# Side-chain substitutions in a minibinder against ThiamineS protein

The target was the ThiamineS protein from Hippea.

Target sequence: MVKISFYTLFRLDLGIKDITLEIDKEISLEKLLLLAERKIGKKFTYKLIENGKLLNTAIVLVNGKNVHHLEGLKTLIKNGDKIDLFPPGGGG

Starting binder sequence: DKDAFEKIAKKIGGDFSPEQLDAAYKVADKYADRPLSSDLFDEIEKEIKEVYEKLGGNVDDPKDKYTSLQLTQIAQNYVINSQ

Co-folded model of the target and the binder:
């Protein structure tokens, strides 16, 4: 199980605190976020990603580590990982 | 470091009194050296809501709910960036 938690304006906009996903194999963060949209039935990745890159003011943590210090959207996610999503500034 | 907190507040936005920003900074700063976790982020949200309400906010009002979440976002970003 992968746990994805949403904070602040994401919680308000999506109406959820967290979700869990089961994945068959390691996948990229970008693919994981798209699967999360399908499970929720709501789009949110457009608030995190612009021109194929994470926005500088968006924060995505994998097991407490900011993905800007890892492989960004290409960071591999496996069952047991925790993902924390924070919206960008000024996106209100 | 309050200057770093205020830079984050400028990036996130929101219309806060100096008193609101000072109170939120004090909440965020006491968590700045703690290991990051979902429980930590939830504790920050709870304390920011409490401070916001103590200073006259009403989180049952939709505008204040939004504004309190902006203040929470500033505090959480501060703690994350302090790592």

All structures and binding effects described here were computed, not measured.

1. The I12V/Y66V mutant was a better predicted binder than the starting design. In binder helix 1, I12 had formed a backbone hydrogen bond with target G90, whereas valine only grazed G89 and G90. In helix 4, Y66 had rested against target L9 and G92, and its smaller replacement brushed L9 and L12. These lighter contacts did not explain the gain. Both substitutions were carried forward.

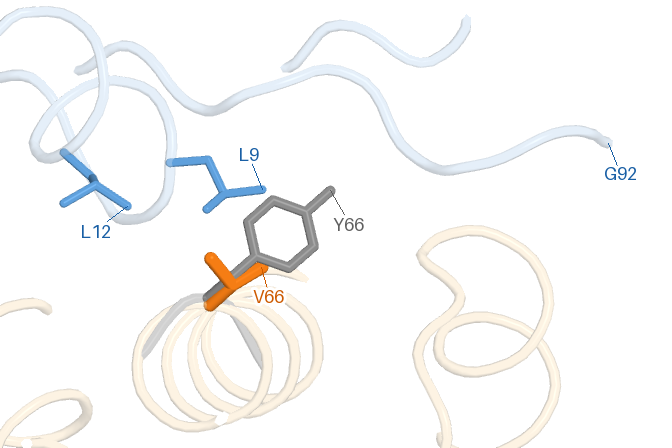
Binder Y66V near target L9, L12 and G92, with the old side chain gray, the new one orange and target residues blue. Here and below, any dashes link polar atoms that lie close in one sampled model; the description keeps to bonds found in a majority of the models.

2. Predicted affinity decreased with D42E/T72Q. Binder D42, in helix 3, had formed a salt bridge with target R11, which the longer glutamate scarcely reached. Glutamine at 72, in helix 4, preserved the contact with target T8, and binder Q73 gained a hydrogen bond to T8. The lost charge pair may have contributed, but neither substitution was tested alone.

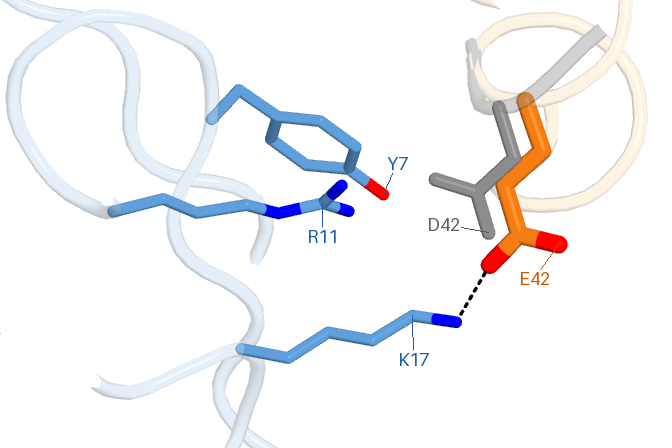
Binder D42E with target Y7, R11 and K17.

3. L69Q/N81Y, both in helix 4, gave a poorer predicted binder. Leucine had nestled against target T8, L9 and L12, but polar glutamine retained only T8, suggesting that the target leucines favored a nonpolar partner. Tyrosine at 81 made fuller contact with target I59, while binder Q73 traded its hydrogen bond to the target P88 backbone for one to T8.

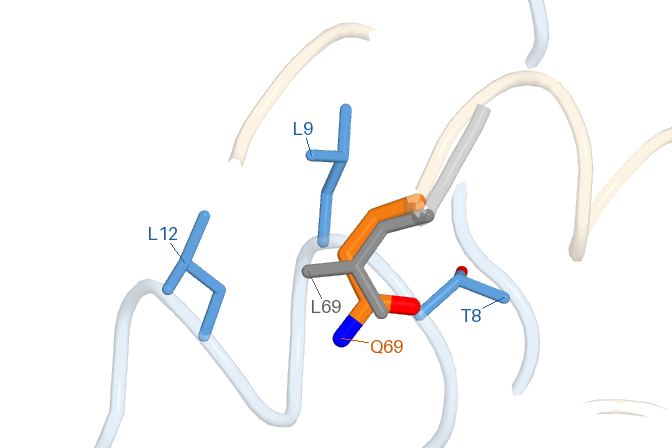
Binder L69Q with target T8, L9 and L12.

4. K10L/K11T, in helix 1, left predicted affinity essentially unchanged. Binder position 10 had no lasting target contact with either side chain. Threonine at 11 kept the backbone hydrogen bond to target G90, lost that to G91, and settled against T57 and G89. Binder Q73 again bonded to target T8. Neither substitution was retained.

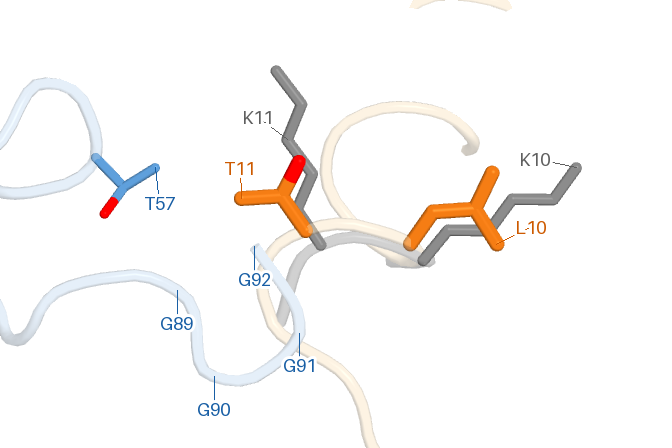
Binder K11T and K10L with target T57, G89, G90, G91 and G92.

5. The F41Y/L69Y/I80V mutant was far inferior by the score. Binder F41, in helix 3, had lain across target Y7, L61, D84 and F86; with an added hydroxyl, the ring lost L61. Shortening I80 in helix 4 gave up target F86, although tyrosine at 69 kept leucine's partners. Binder S38 lost a hydrogen bond to target D84, and Q73 gained one to T8. Poorer coverage of the target's hydrophobic strand residues was a plausible cause.

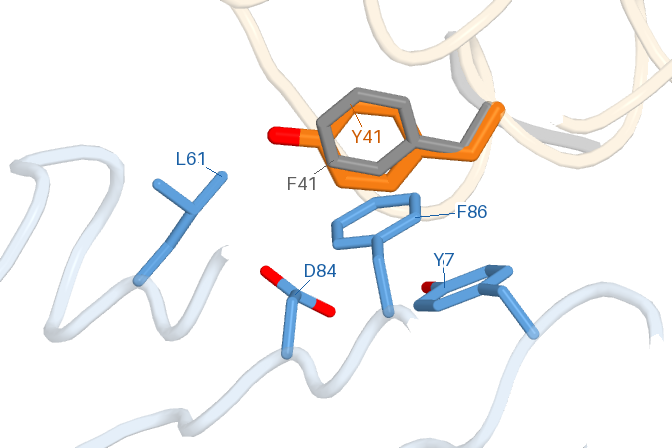
Binder F41Y with target Y7, L61, D84 and F86.

6. L36V/D42E/Q76F was predicted to diminish binding greatly. Valine in the binder loop still met target G64, but E42 lost hold of target R11. Phenylalanine at 76, in helix 4, added target Y7 and T8 to the existing F86 contact, and binder Q73 bonded to T8. However, binder S38 lost its hydrogen bonds to target Y7 and D84, and F41 left D84. The bulky new ring may have displaced helix 3.

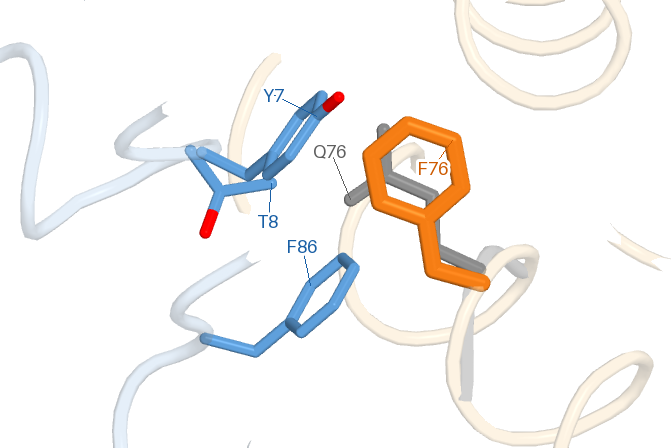
Binder Q76F with target Y7, T8 and F86.

7. Predicted affinity increased with K10E/K65L/Q73L. In helix 4, Q73 had touched target T8 and P87 and hydrogen-bonded to the backbone of P87 and P88. Leucine surrendered those bonds but lay against T8, F86 and P87, whose aromatic and proline rings probably suited a nonpolar neighbor. Binder E10 made no steady contact, L65 touched target L12 more lightly than lysine had, and S38 lost its bond to target D84. All three substitutions entered the best design so far.

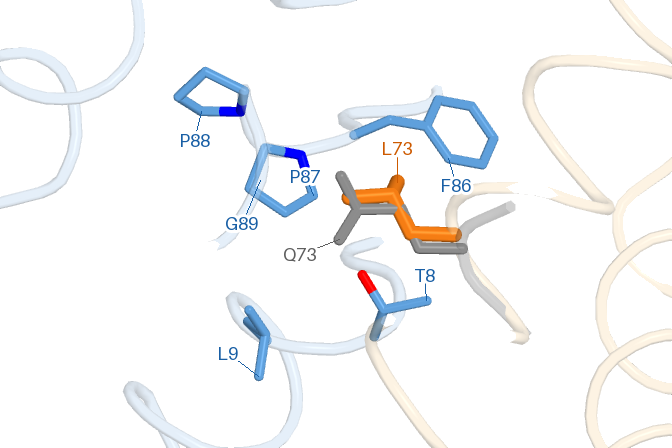
Binder Q73L with target T8, L9, F86, P87, P88 and G89.

8. V12L/T67I/N77L made a poorer predicted binder. In the best design so far, binder V12 lay against target G89 and formed a backbone hydrogen bond with G90; leucine merely skimmed both, perhaps fitting this glycine-rich tail less well. In helix 4, position 67 stayed clear of the target, and leucine at 77 met target I59 as asparagine had.

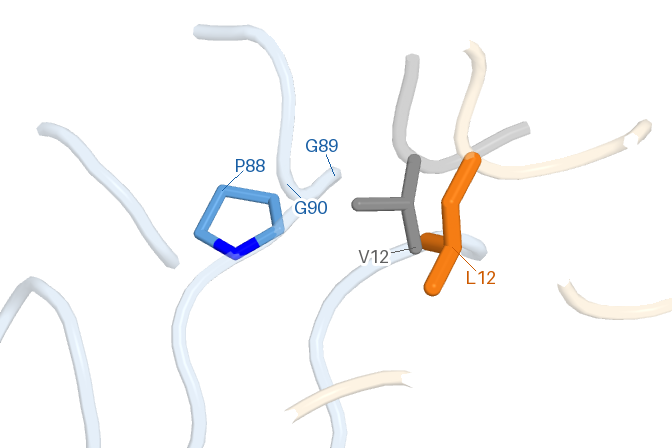
Binder V12L with target P88, G89 and G90.

9. The D42E/E45Q/Q76E mutant was inferior by the score. This time binder E42 kept the salt bridge to target R11, but neutral glutamine at 45, also in helix 3, reduced its own salt bridge with R11 to a hydrogen bond. E76 still touched target F86. Weaker charge pairing, or a carboxylate beside an aromatic ring, could have been responsible.

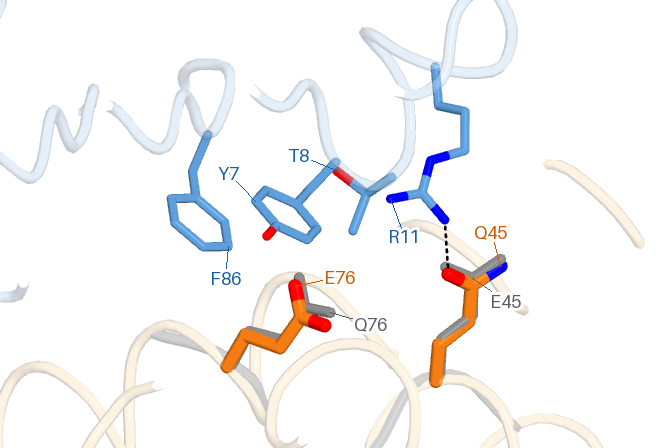
Binder Q76E and E45Q with target Y7, T8, R11 and F86.

10. K11Q/Q70E/N77K was predicted to boost binding. Lysine at 77 kept the contact with target I59 and added hydrogen bonds to the backbone of T57, P87 and P88, its long chain apparently carrying an amino group to carbonyls that asparagine had not engaged. Binder K11 had no stable contact in the best design so far, whereas glutamine touched target T57 and bonded to the P88 backbone. Position 70, in helix 4, remained at the fringe of target L9 and G90. All three substitutions were carried forward.

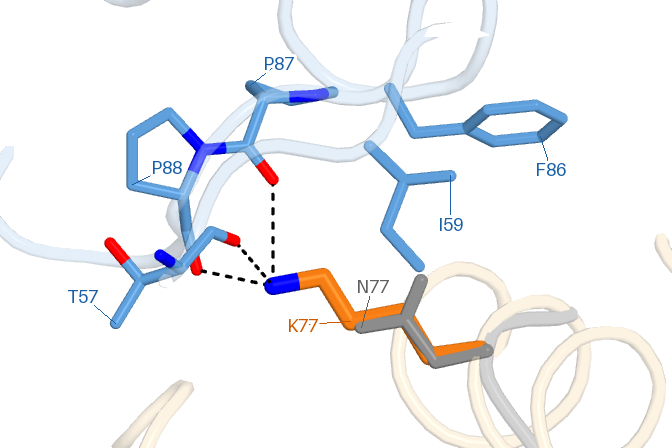
Binder N77K with target T57, I59, F86, P87 and P88.

11. Predicted affinity decreased sharply with Q11F/E45K/L69I, and the complex could not be modelled reliably. Phenylalanine lacked the amide with which binder Q11 could bond to target P88, and lysine replaced an acidic partner of target R11 with a like charge. Isoleucine altered the shape facing target L9 and L12. Any of these might have disrupted the fit.

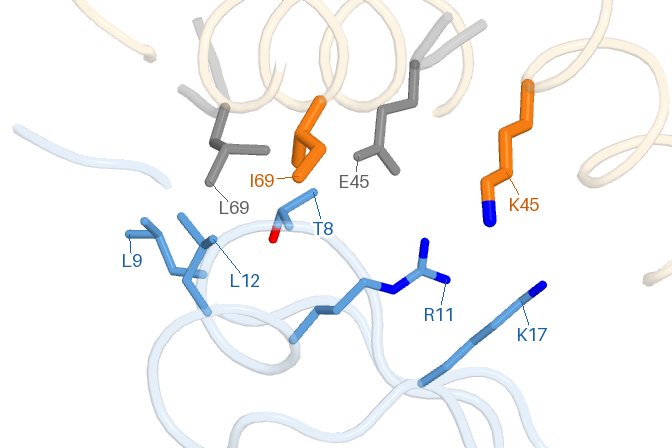
Binder L69I and E45K with target T8, L9, R11, L12 and K17.

12. V12I/L73Q/K77N, which restored three starting residues, was a much poorer predicted binder. I12 kept its backbone bond to target G90 but lost G89. Q73 hydrogen-bonded to target T8, P87 and P88 but left F86. N77 retained only target I59, and binder Q11 lost its bond to P88. The result supported the value of V12, L73 and K77 as a group, without separating them.

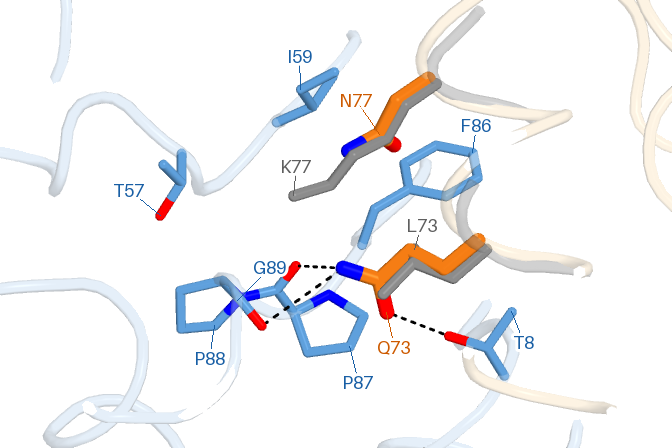
Binder L73Q and K77N with target T8, T57, I59, F86, P87, P88 and G89.

13. L36G/D42E was predicted to diminish binding. Glycine removed the binder loop's faint contacts with target L61 and G64 and may have made the loop more flexible. E42 maintained the salt bridge to target R11, so a broken charge pair could not account for this decline.

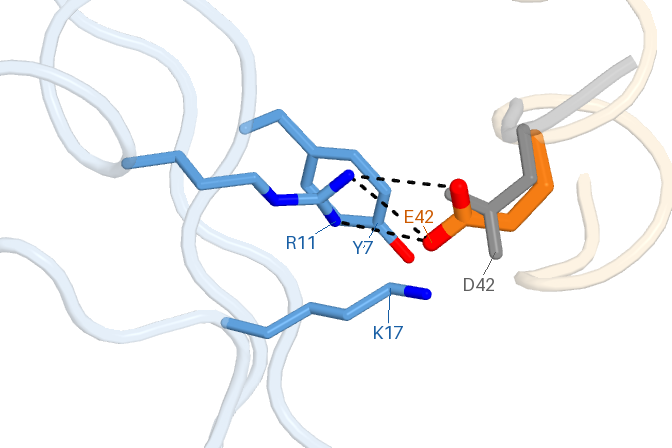
Binder D42E with target Y7, R11 and K17.

14. The L36Q/L73F mutant was far inferior by the score, with no dependable placement on the target. Binder L36 had been peripheral, whereas L73 had fitted against target T8, F86 and P87. A rigid phenyl ring may have been too large for that space, though the polar loop substitution could also have mattered.

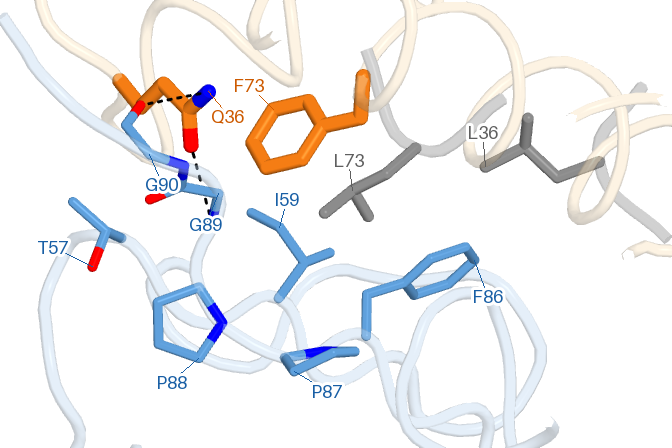
Binder L73F and L36Q with target T57, I59, F86, P87, P88, G89 and G90.

15. Q11K/D42N/L73F also gave a much poorer predicted binder, and its binding geometry was uncertain. Asparagine removed a negative charge facing target R11, and lysine replaced the glutamine that had bonded to target P88. The recurrence of L73F strengthened the suspicion of crowding without proving it.

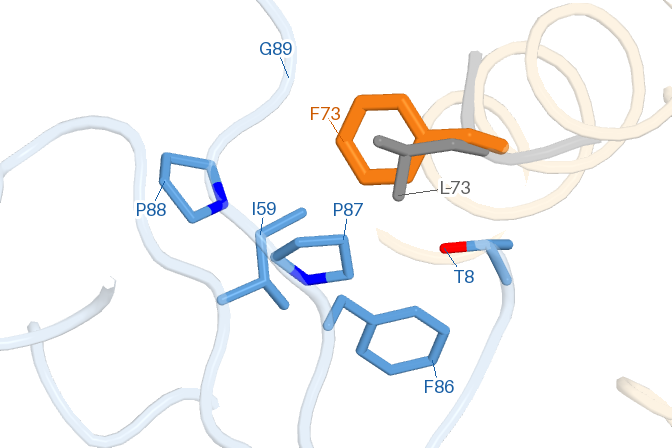
Binder L73F with target T8, I59, F86, P87, P88 and G89.

16. With S38D/V66A, predicted affinity decreased steeply and no trustworthy complex emerged. Binder S38, in helix 3, had hydrogen-bonded to target Y7 and K82. Aspartate might have paired with K82, but it would also have brought negative charge near target D84. Alanine trimmed a side chain that only brushed target L9 and L12, making S38D the likelier cause.

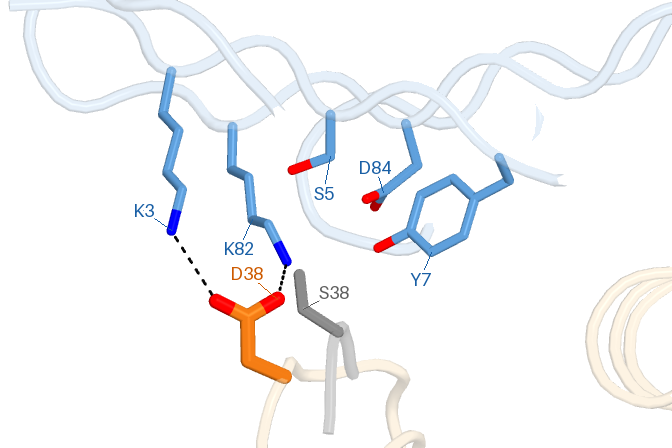
Binder S38D with target K3, S5, Y7, K82 and D84.

17. F41W/D42R/Q76F was predicted to diminish binding severely, leaving the binder's position unresolved. The substitutions enlarged two binder residues that both touched target F86 and turned the salt-bridging D42 into a positive charge facing target R11. Crowding and repulsion were both plausible.

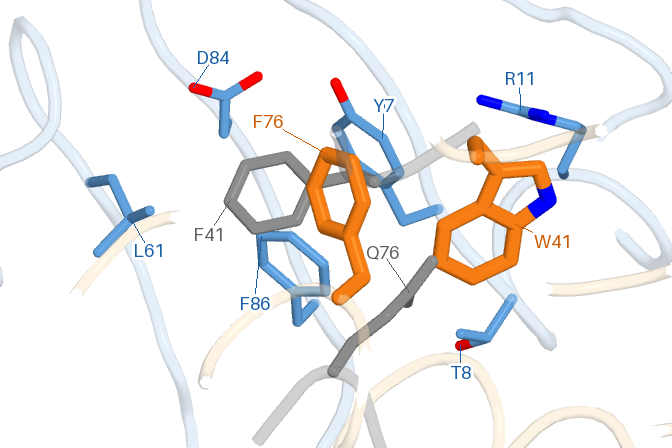
Binder F41W and Q76F with target Y7, T8, R11, L61, D84 and F86.

The best design overall was mutant 10, which combined K10E, K11Q, I12V, K65L, Y66V, Q70E, Q73L and N77K. It was a far better predicted binder than the starting design, and its interface was modelled with confidence.

Final binder sequence: DKDAFEKIAEQVGGDFSPEQLDAAYKVADKYADRPLSSDLFDEIEKEIKEVYEKLGGNVDDPKDLVTSLELTLIAQKYVINSQ

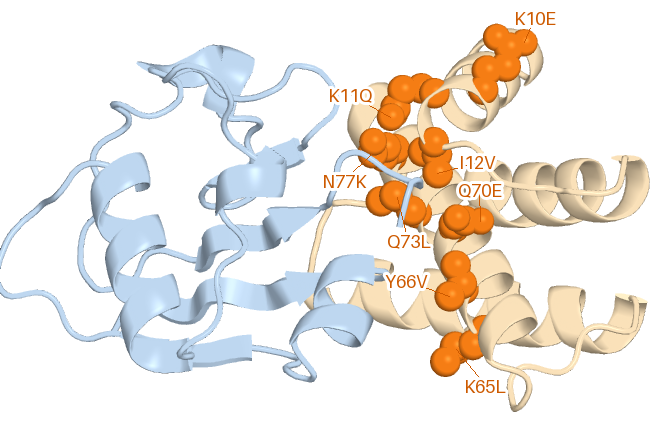
The final complex, with the target pale blue, the binder pale orange and side chains that differ from the start as orange spheres.

Because substitutions always came in groups, preferences at single positions remained inferences. The predictions favored a closely fitted hydrophobic core: binder F41 and I80 over target L61 and F86, L69 against target L9 and L12, and L73 against target F86 and P87. Beside these, binder T72 met target T8, and Q76 met F86.

Around that core, they favored acidic binder D42 and E45 facing target R11, and a small hydroxyl at binder position 38 for target Y7 and K82. Long hydrogen-bond donors, binder Q11 and K77, suited the target backbone around P88, while compact V12 suited target G89 and G90. The changes to avoid, on these predictions, were larger or added aromatic rings at binder positions 41, 69, 73 and 76, glutamine at 69, aspartate at 38, glutamate at 42, and neutral or positive replacements for the acids facing target R11.